A nanobody against a clostridial Dabb family protein

A methionine at the very start of the chain marked the binding site on the target, a Dabb family protein from Clostridia. The site also took in several strands, nearby loops and a charged stretch of helix. All structures and effects described here came from computation, and none from experiment.

Target sequence: MVKHIILWKLKEEYNTDEVKNGIKEGLEGLMGNIPGLLEISVQTEKLESSTADVMLYSVFEDEAALRGYAVHPSHVEVANSKVRPFTESRYCMDFSE

Starting nanobody, numbered sequentially rather than by an antibody scheme: EVQLVESGGGVVQPGGSLRLSCVASRIIVEFVGMAWYRQTPGNQRDWLATINRNGRLYYADSVKGRFTVSRDNAKNTVYLQMNSLRPEDTALYYCRDLWWSYWGQGTLVTVSS

The two are predicted to dock like this:
Amino acid sequence: MVKHIILWKLKEEYNTDEVKNGIKEGLEGLMGNIPGLLEISVQTEKLESSTADVMLYSVFEDEAALRGYAVHPSHVEVANSKVRPFTESRYCMDFSE
Amino acid sequence: EVQLVESGGGVVQPGGSLRLSCVASRIIVEFVGMAWYRQTPGNQRDWLATINRNGRLYYADSVKGRFTVSRDNAKNTVYLQMNSLRPEDTALYYCRDLWWSYWGQGTLVTVSS
Repeated sequence: MVKHIILWKLKEEYNTDEVKNGIKEGLEGLMGNIPGLLEISVQTEKLESSTADVMLYSVFEDEAALRGYAVHPSHVEVANSKVRPFTESRYCMDFSE
Repeated sequence: EVQLVESGGGVVQPGGSLRLSCVASRIIVEFVGMAWYRQTPGNQRDWLATINRNGRLYYADSVKGRFTVSRDNAKNTVYLQMNSLRPEDTALYYCRDLWWSYWGQGTLVTVSS
């Protein structure tokens, strides 16, 4: 079982509730359509002490499922339309349990 | 270590209903994702449903509209309500925590006339 965690910083001009909700609904909407995706949630509300703006928490069956997710057309569409245009930086941590 | 114990399996006629339980210890089901799977002999375990750590519910297409996941935080228990059961739902049913990846031992569901 693999965890896939991403922290994003949004570009200042796009740090809006509309952009954050678009990321949340776009990524969470992949659940059930991606082979081996077991859990997905996007955290958009944060305390003032946060240095990132949006967090992805996701769980995959195995590393093969995570690799399949990375190239899956539905994920690529969401990433290109809802995420990449609005993000300044990205930190990713993948680990197995 | 985490322990997950499934129960509520049995023999039921087609069209019938069963409610499976998964009682957890040494993990708090309120704070982690939990999933249900089923397995037929000679096959891999198939994902059926998830209740994520935020309480959002997700289902495989094969069970959507027939199966419902819920939880009772006071009893540290996750449920699978199975309605409109079919012979192809006959399987060993497992719960799994999506944080440590512990499995229960499974509970058998048999759907036959």

In the starting model, the binder's CDR2 loop lay along the target's strand at Leu38 to Ile40 and reached its Glu28 and Met31. The CDR3 loop met the target's Met1, Lys3, Tyr57 and Glu61. Each trial modified the best design so far, called the working design.

Trial 1. Changing the binder's serine 101 to arginine decreased predicted affinity. This CDR3 serine had rested against the target's Met1, and the variant could not be placed reliably. A long, charged side chain may have crowded that spot.

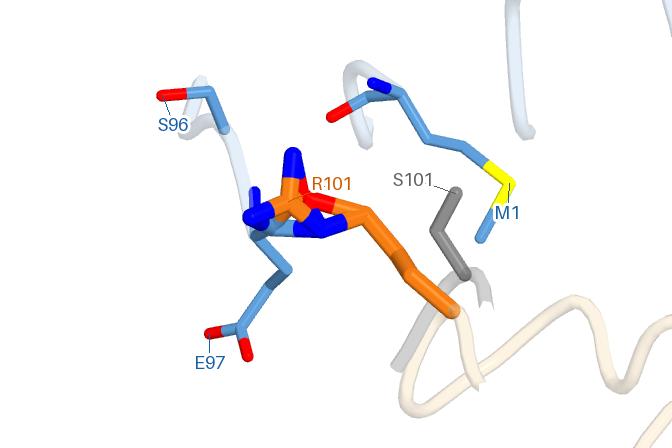
Serine 101 to arginine is shown near the target's Met1 and Glu97, with the old side chain gray, the new one orange and target residues blue. In every panel, a dashed line is a polar contact in that particular model; only those that persist from model to model count as bonds in the text.

Trial 2. With serine 101 changed to phenylalanine, the binder was predicted to bind less tightly than the working design. No dependable complex emerged. An aromatic ring can pair well with methionine, so the difficulty beside the target's Met1 was more plausibly size.

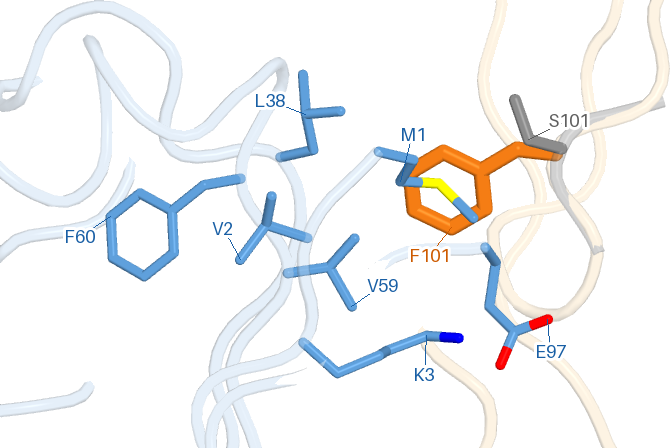
Serine 101 to phenylalanine is overlaid on the earlier pose near the target's Met1, Val2 and Lys3.

Trial 3. After changing threonine 50 to asparagine and tryptophan 100 to aspartate, modelled binding trailed that of the working design. In CDR2, Thr50 had hydrogen-bonded to the target's Leu38 backbone, while Trp100 in CDR3 had leaned on the target's Glu97. Aspartate might have repelled that glutamate, but the variant's placement was uncertain and neither replacement was tested alone.

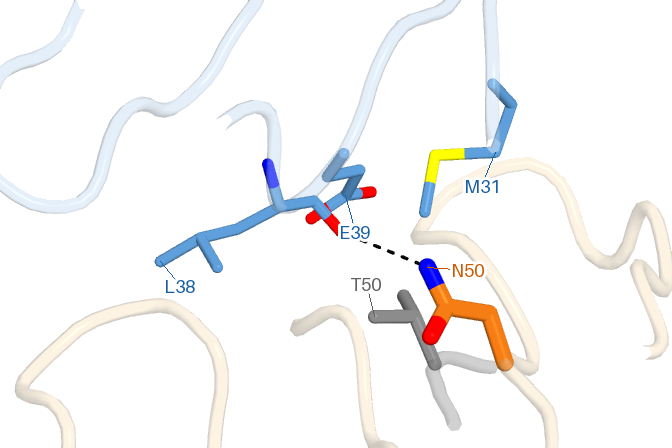
Threonine 50 to asparagine is shown with the target's Met31, Leu38 and Glu39.

Trial 4. Changing threonine 50 to alanine and aspartate 97 to glycine produced looser predicted binding. Alanine lacked the hydroxyl for bonding to the target's Leu38, and the binder's Asp97 in CDR3 had only grazed the target's Met1. The new arrangement was unresolved, and either replacement could have been responsible.

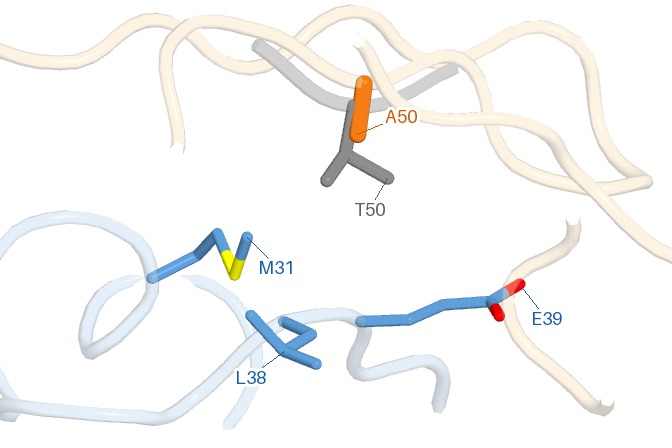
Threonine 50 to alanine is overlaid on the earlier pose near the target's Met31 and Leu38.

Trial 5. The computed consequence of changing glycine 33 to tyrosine and tyrosine 58 to lysine was weakened binding. Gly33 in CDR1 had brushed the target's Glu39, and Tyr58 in CDR2 had lain against the target's Met31. No trustworthy structure resulted, and this trial could not separate the two effects.

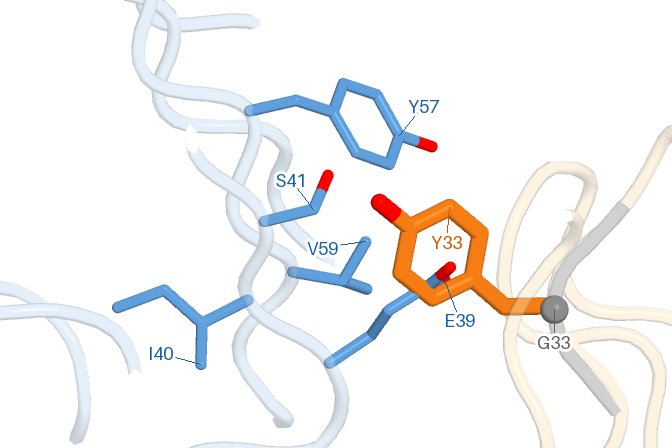
Glycine 33 to tyrosine is overlaid on the earlier pose near the target's Glu39 and Tyr57.

Trial 6. Changing tyrosine 58 to lysine alone impaired predicted binding. Lysine could in principle have paired with the target's Glu28, but the model settled on no clear complex. The loss of a flat ring against the target's Met31 was a likely cost.

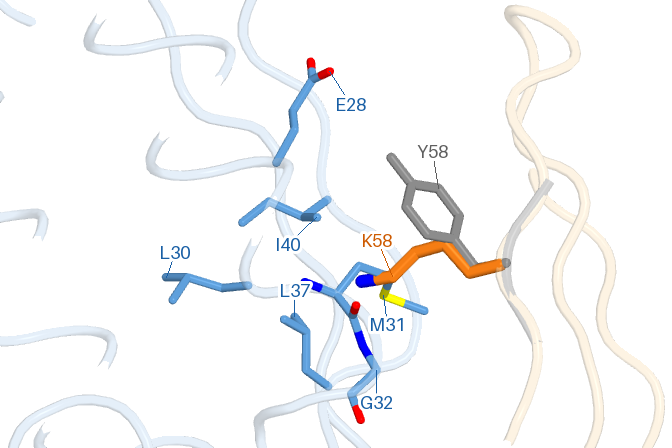
Tyrosine 58 to lysine is overlaid on the earlier pose near the target's Glu28 and Met31.

Trial 7. When arginine 53 in CDR2 was changed to glutamine, computed affinity decreased. Arginine had packed against the target's Tyr57 and made a backbone hydrogen bond to its Glu39. The variant's position was uncertain, but glutamine offered the same backbone, which pointed to lost reach or charge.

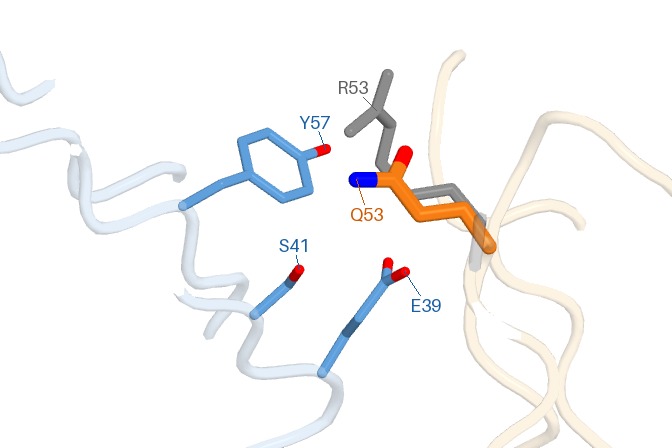
Arginine 53 to glutamine is shown with the target's Glu39, Ser41 and Tyr57.

Trial 8. The serine 101 to isoleucine variant was expected to bind less tightly than the working design. It too lacked a reliable fit, consistent with limited room beside the target's Met1. The starting sequence remained the working design.

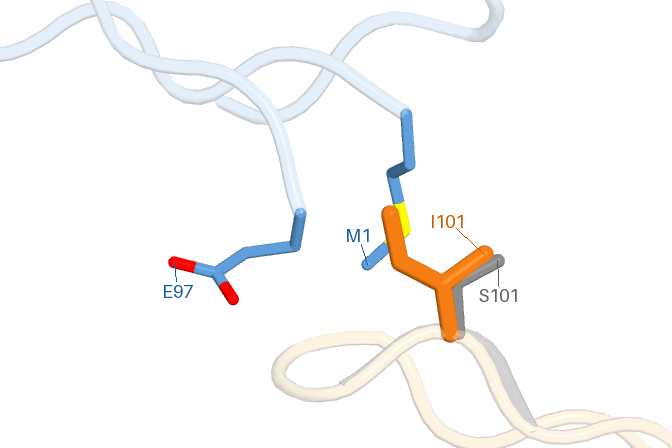
Serine 101 to isoleucine is overlaid on the earlier pose near the target's Met1 and Glu97.

Trial 9. With serine 101 changed to glycine, predicted binding surpassed that of the working design, and the replacement was kept. Glycine only skimmed the target's Met1, while the binder's framework Trp47 shifted its packing from the target's Leu38 to Gly32. Removing the side chain may have relieved crowding or let CDR3 bend more favorably.

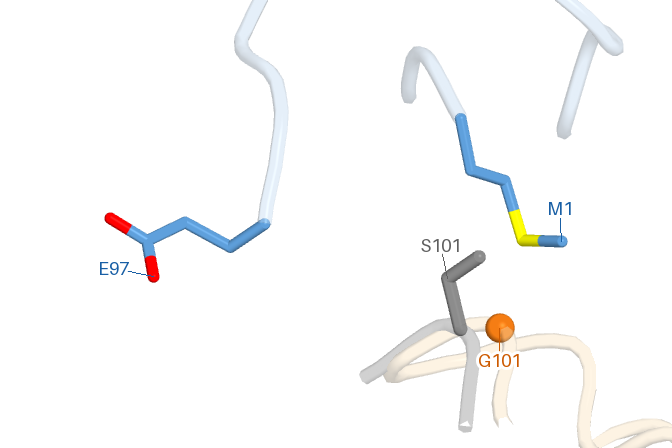
Serine 101 to glycine is shown with the target's Met1 and Glu97.

Trial 10. Changing leucine 98 to arginine in CDR3 produced far looser modelled binding. In the working design, leucine had nestled against the target's Leu38 and Glu39. The variant could not be positioned with confidence, and burying a charge there may have cost more than the nearby glutamate could repay.

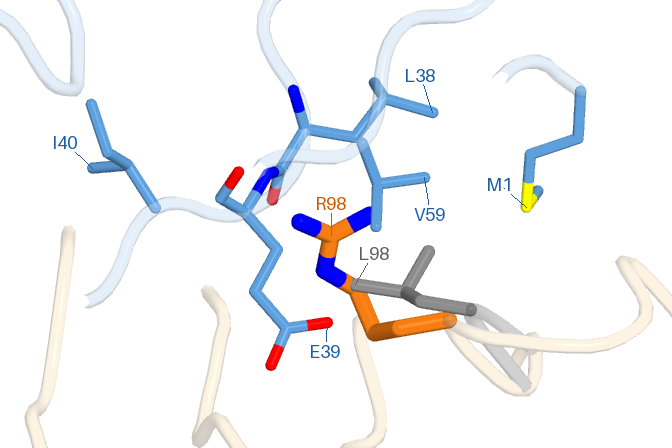
Leucine 98 to arginine is overlaid on the earlier pose near the target's Leu38 and Glu39.

Trial 11. The predicted consequence of changing glycine 33 to tyrosine alone was greatly weakened binding. Glycine had made only glancing contact with the target's Glu39, and the variant gave no credible complex. There may have been no room for a ring, since light contact need not mean empty space.

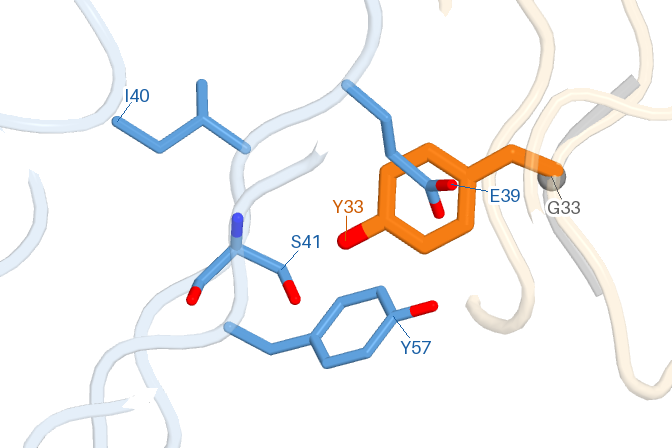
Glycine 33 to tyrosine is overlaid on the earlier pose near the target's Glu39, Ile40 and Ser41.

Trial 12. Changing tyrosine 58 to phenylalanine greatly improved predicted binding, and the replacement was carried forward. The ring stayed against the target's Met31 and now also pressed on its Glu28, as did the binder's Arg56. Considered alongside lysine, this suggested that the ring was useful and fitted better without a hydroxyl.

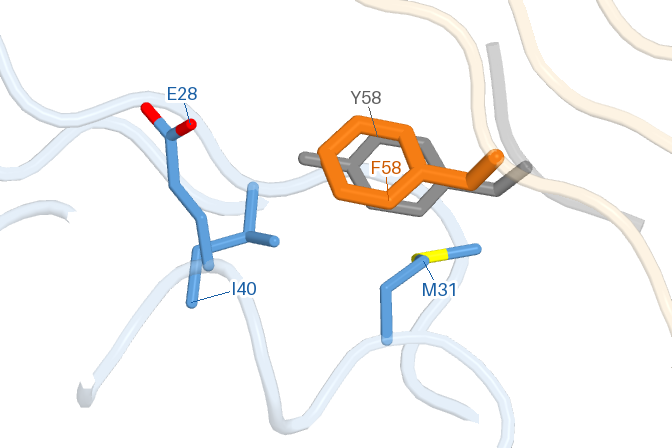
Tyrosine 58 to phenylalanine is shown with the target's Glu28, Met31 and Ile40.

Trial 13. On changing arginine 56 to tyrosine in CDR2, predicted affinity fell sharply. Arginine had formed salt bridges with Glu25 and Glu28 on the target's helix, despite the like charge of nearby Lys24. Tyrosine instead rested on that lysine. The binder's Asn54 gained a hydrogen bond to the target's Ser41, and its Phe58 reached the target's Ile40, but these gains apparently could not replace the salt bridges.

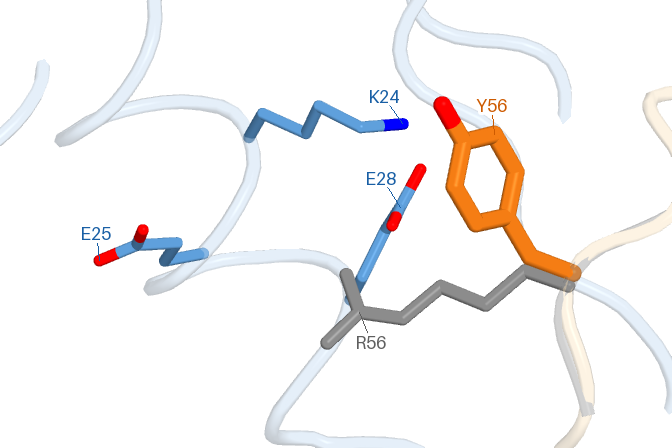
Arginine 56 to tyrosine is shown with the target's Lys24, Glu25 and Glu28.

Trial 14. The glycine 101 to alanine variant was modelled as binding less tightly than the working design. Alanine packed against the target's Met1, while the binder's Arg96 lost its own packing there. Even a methyl group seemed unwelcome, in keeping with every larger side chain tried here.

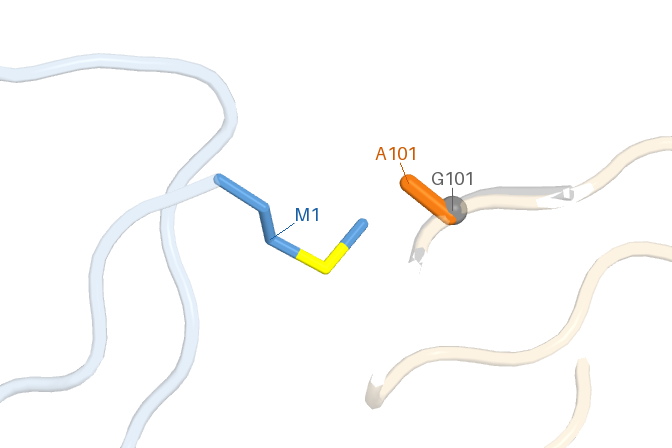
Glycine 101 to alanine is shown with the target's Met1.

Trial 15. After changing asparagine 54 to leucine and tryptophan 100 to threonine, computed binding surpassed that of the working design, and both were kept. In CDR2, leucine settled onto the target's Ser41 and Gln43, which asparagine had scarcely reached. Threonine gave up tryptophan's contact with the target's Glu97 and just brushed its Met1. The binder's Asn52 also gained packing on the target's Ser41, and its Arg56 no longer sat close to the target's Lys24. Better strand coverage was a plausible explanation, though neither replacement could be credited alone.

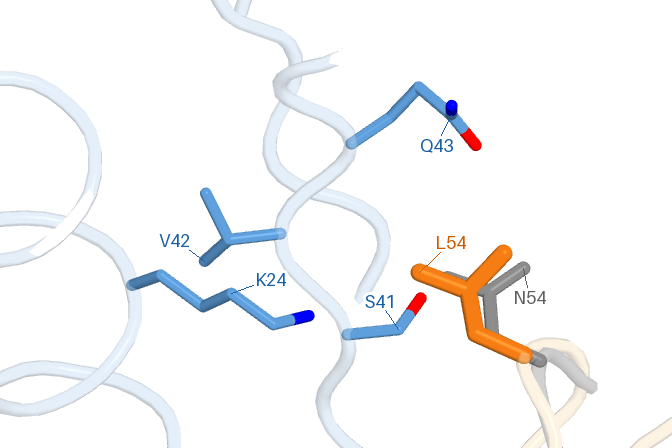
Asparagine 54 to leucine is shown with the target's Ser41, Val42 and Gln43.

Trial 16. Changing threonine 50 to histidine and arginine 53 to leucine produced much looser predicted binding. Threonine by then only grazed the target's Met31 and Leu38, whereas arginine hydrogen-bonded to the target's Ser41 besides contacting its Glu39 and Tyr57. Leucine's side chain could not supply that bond, and histidine added bulk, but the placement was unreliable and the effects inseparable.

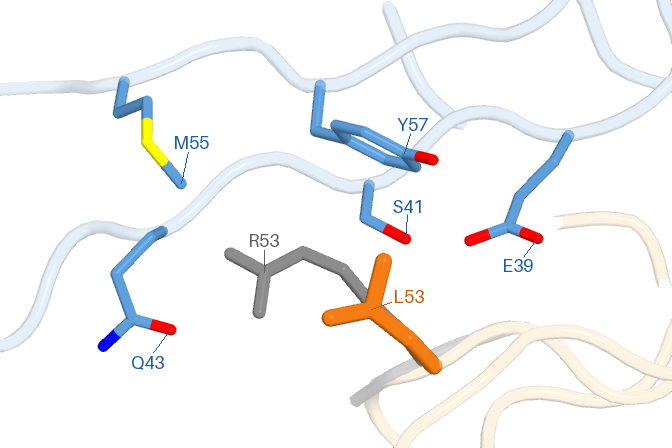
Arginine 53 to leucine is shown with the target's Glu39, Ser41 and Tyr57.

Trial 17. The modelled consequence of changing threonine 50 to isoleucine was much weaker binding. Isoleucine turned a faint contact with the target's Leu38 into packing, while the binder's Asn52 lost its packing on the target's Ser41. These small shifts did not explain so large a loss.

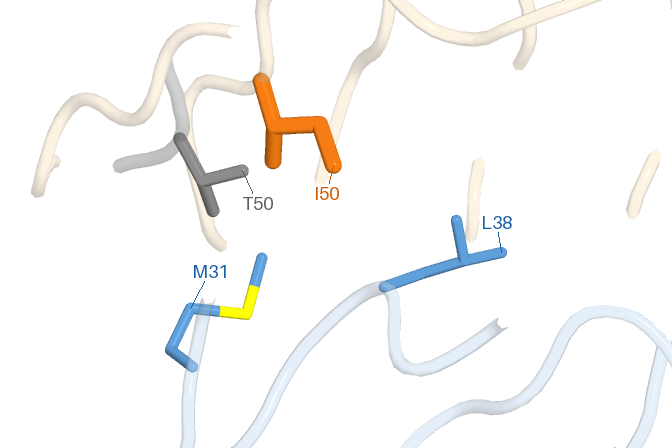
Threonine 50 to isoleucine is shown with the target's Met31 and Leu38.

Trial 18. Changing leucine 98 to tryptophan severely impaired predicted binding. Tryptophan kept leucine's contacts with the target's Leu38 and Glu39, reached its Met1 and hydrogen-bonded to its Leu38 backbone. The contacts did not account for the result, though the larger ring may have strained the fit.

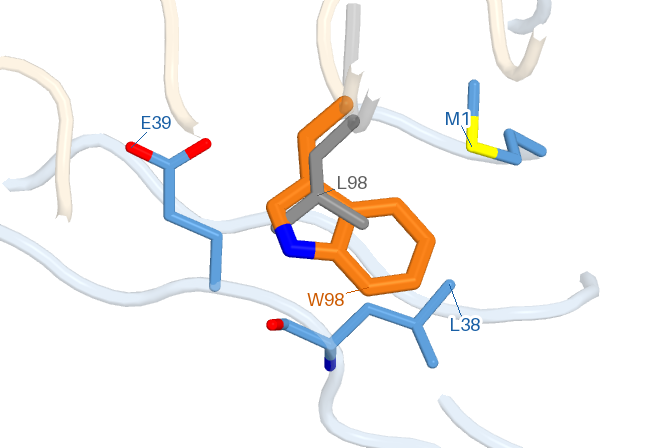
Leucine 98 to tryptophan is shown with the target's Met1, Leu38 and Glu39.

The best design was that of trial 15, with a confidently modelled interface and far stronger predicted binding than the start. It carried asparagine 54 to leucine, tyrosine 58 to phenylalanine, tryptophan 100 to threonine and serine 101 to glycine.

Final nanobody: EVQLVESGGGVVQPGGSLRLSCVASRIIVEFVGMAWYRQTPGNQRDWLATINRLGRLFYADSVKGRFTVSRDNAKNTVYLQMNSLRPEDTALYYCRDLWTGYWGQGTLVTVSS

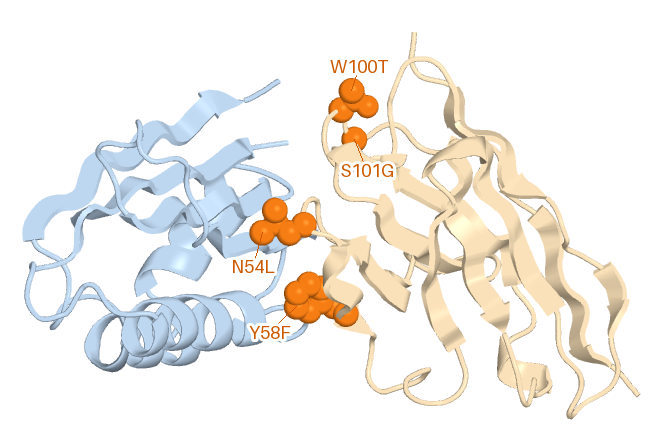
The final complex is shown with the target pale blue, the binder pale orange and side chains that differ from the start as orange spheres.

The predictions favored an interface carried by CDR2 and CDR3. In CDR2, they favored a positive Arg56 facing the target's Glu25 and Glu28, and a hydroxyl-free Phe58 ring on its Met31, which the binder's Trp47 also covered. Along the strands, the binder's polar Asn52 bonded to the target's Ile40 backbone, and its long Arg53 spanned the target's Glu39, Ser41 and Tyr57. The binder's Leu54 and Thr100 were supported only as a pair.

In CDR3, the predictions favored a medium-sized, nonpolar Leu98 on the target's Leu38 and Glu39, and glycine at position 101 beside the target's Met1. The binder's Arg96 paired with the target's Glu61, and its Trp99 lay against the target's Lys3 and Tyr57, although these two, like Trp47 and Asn52, were never varied. The predictions argued against giving up the binder's Arg53 or Arg56, putting lysine at 58 or isoleucine at 50, or adding bulk at 33, 98 or 101, even where a larger side chain made new contacts.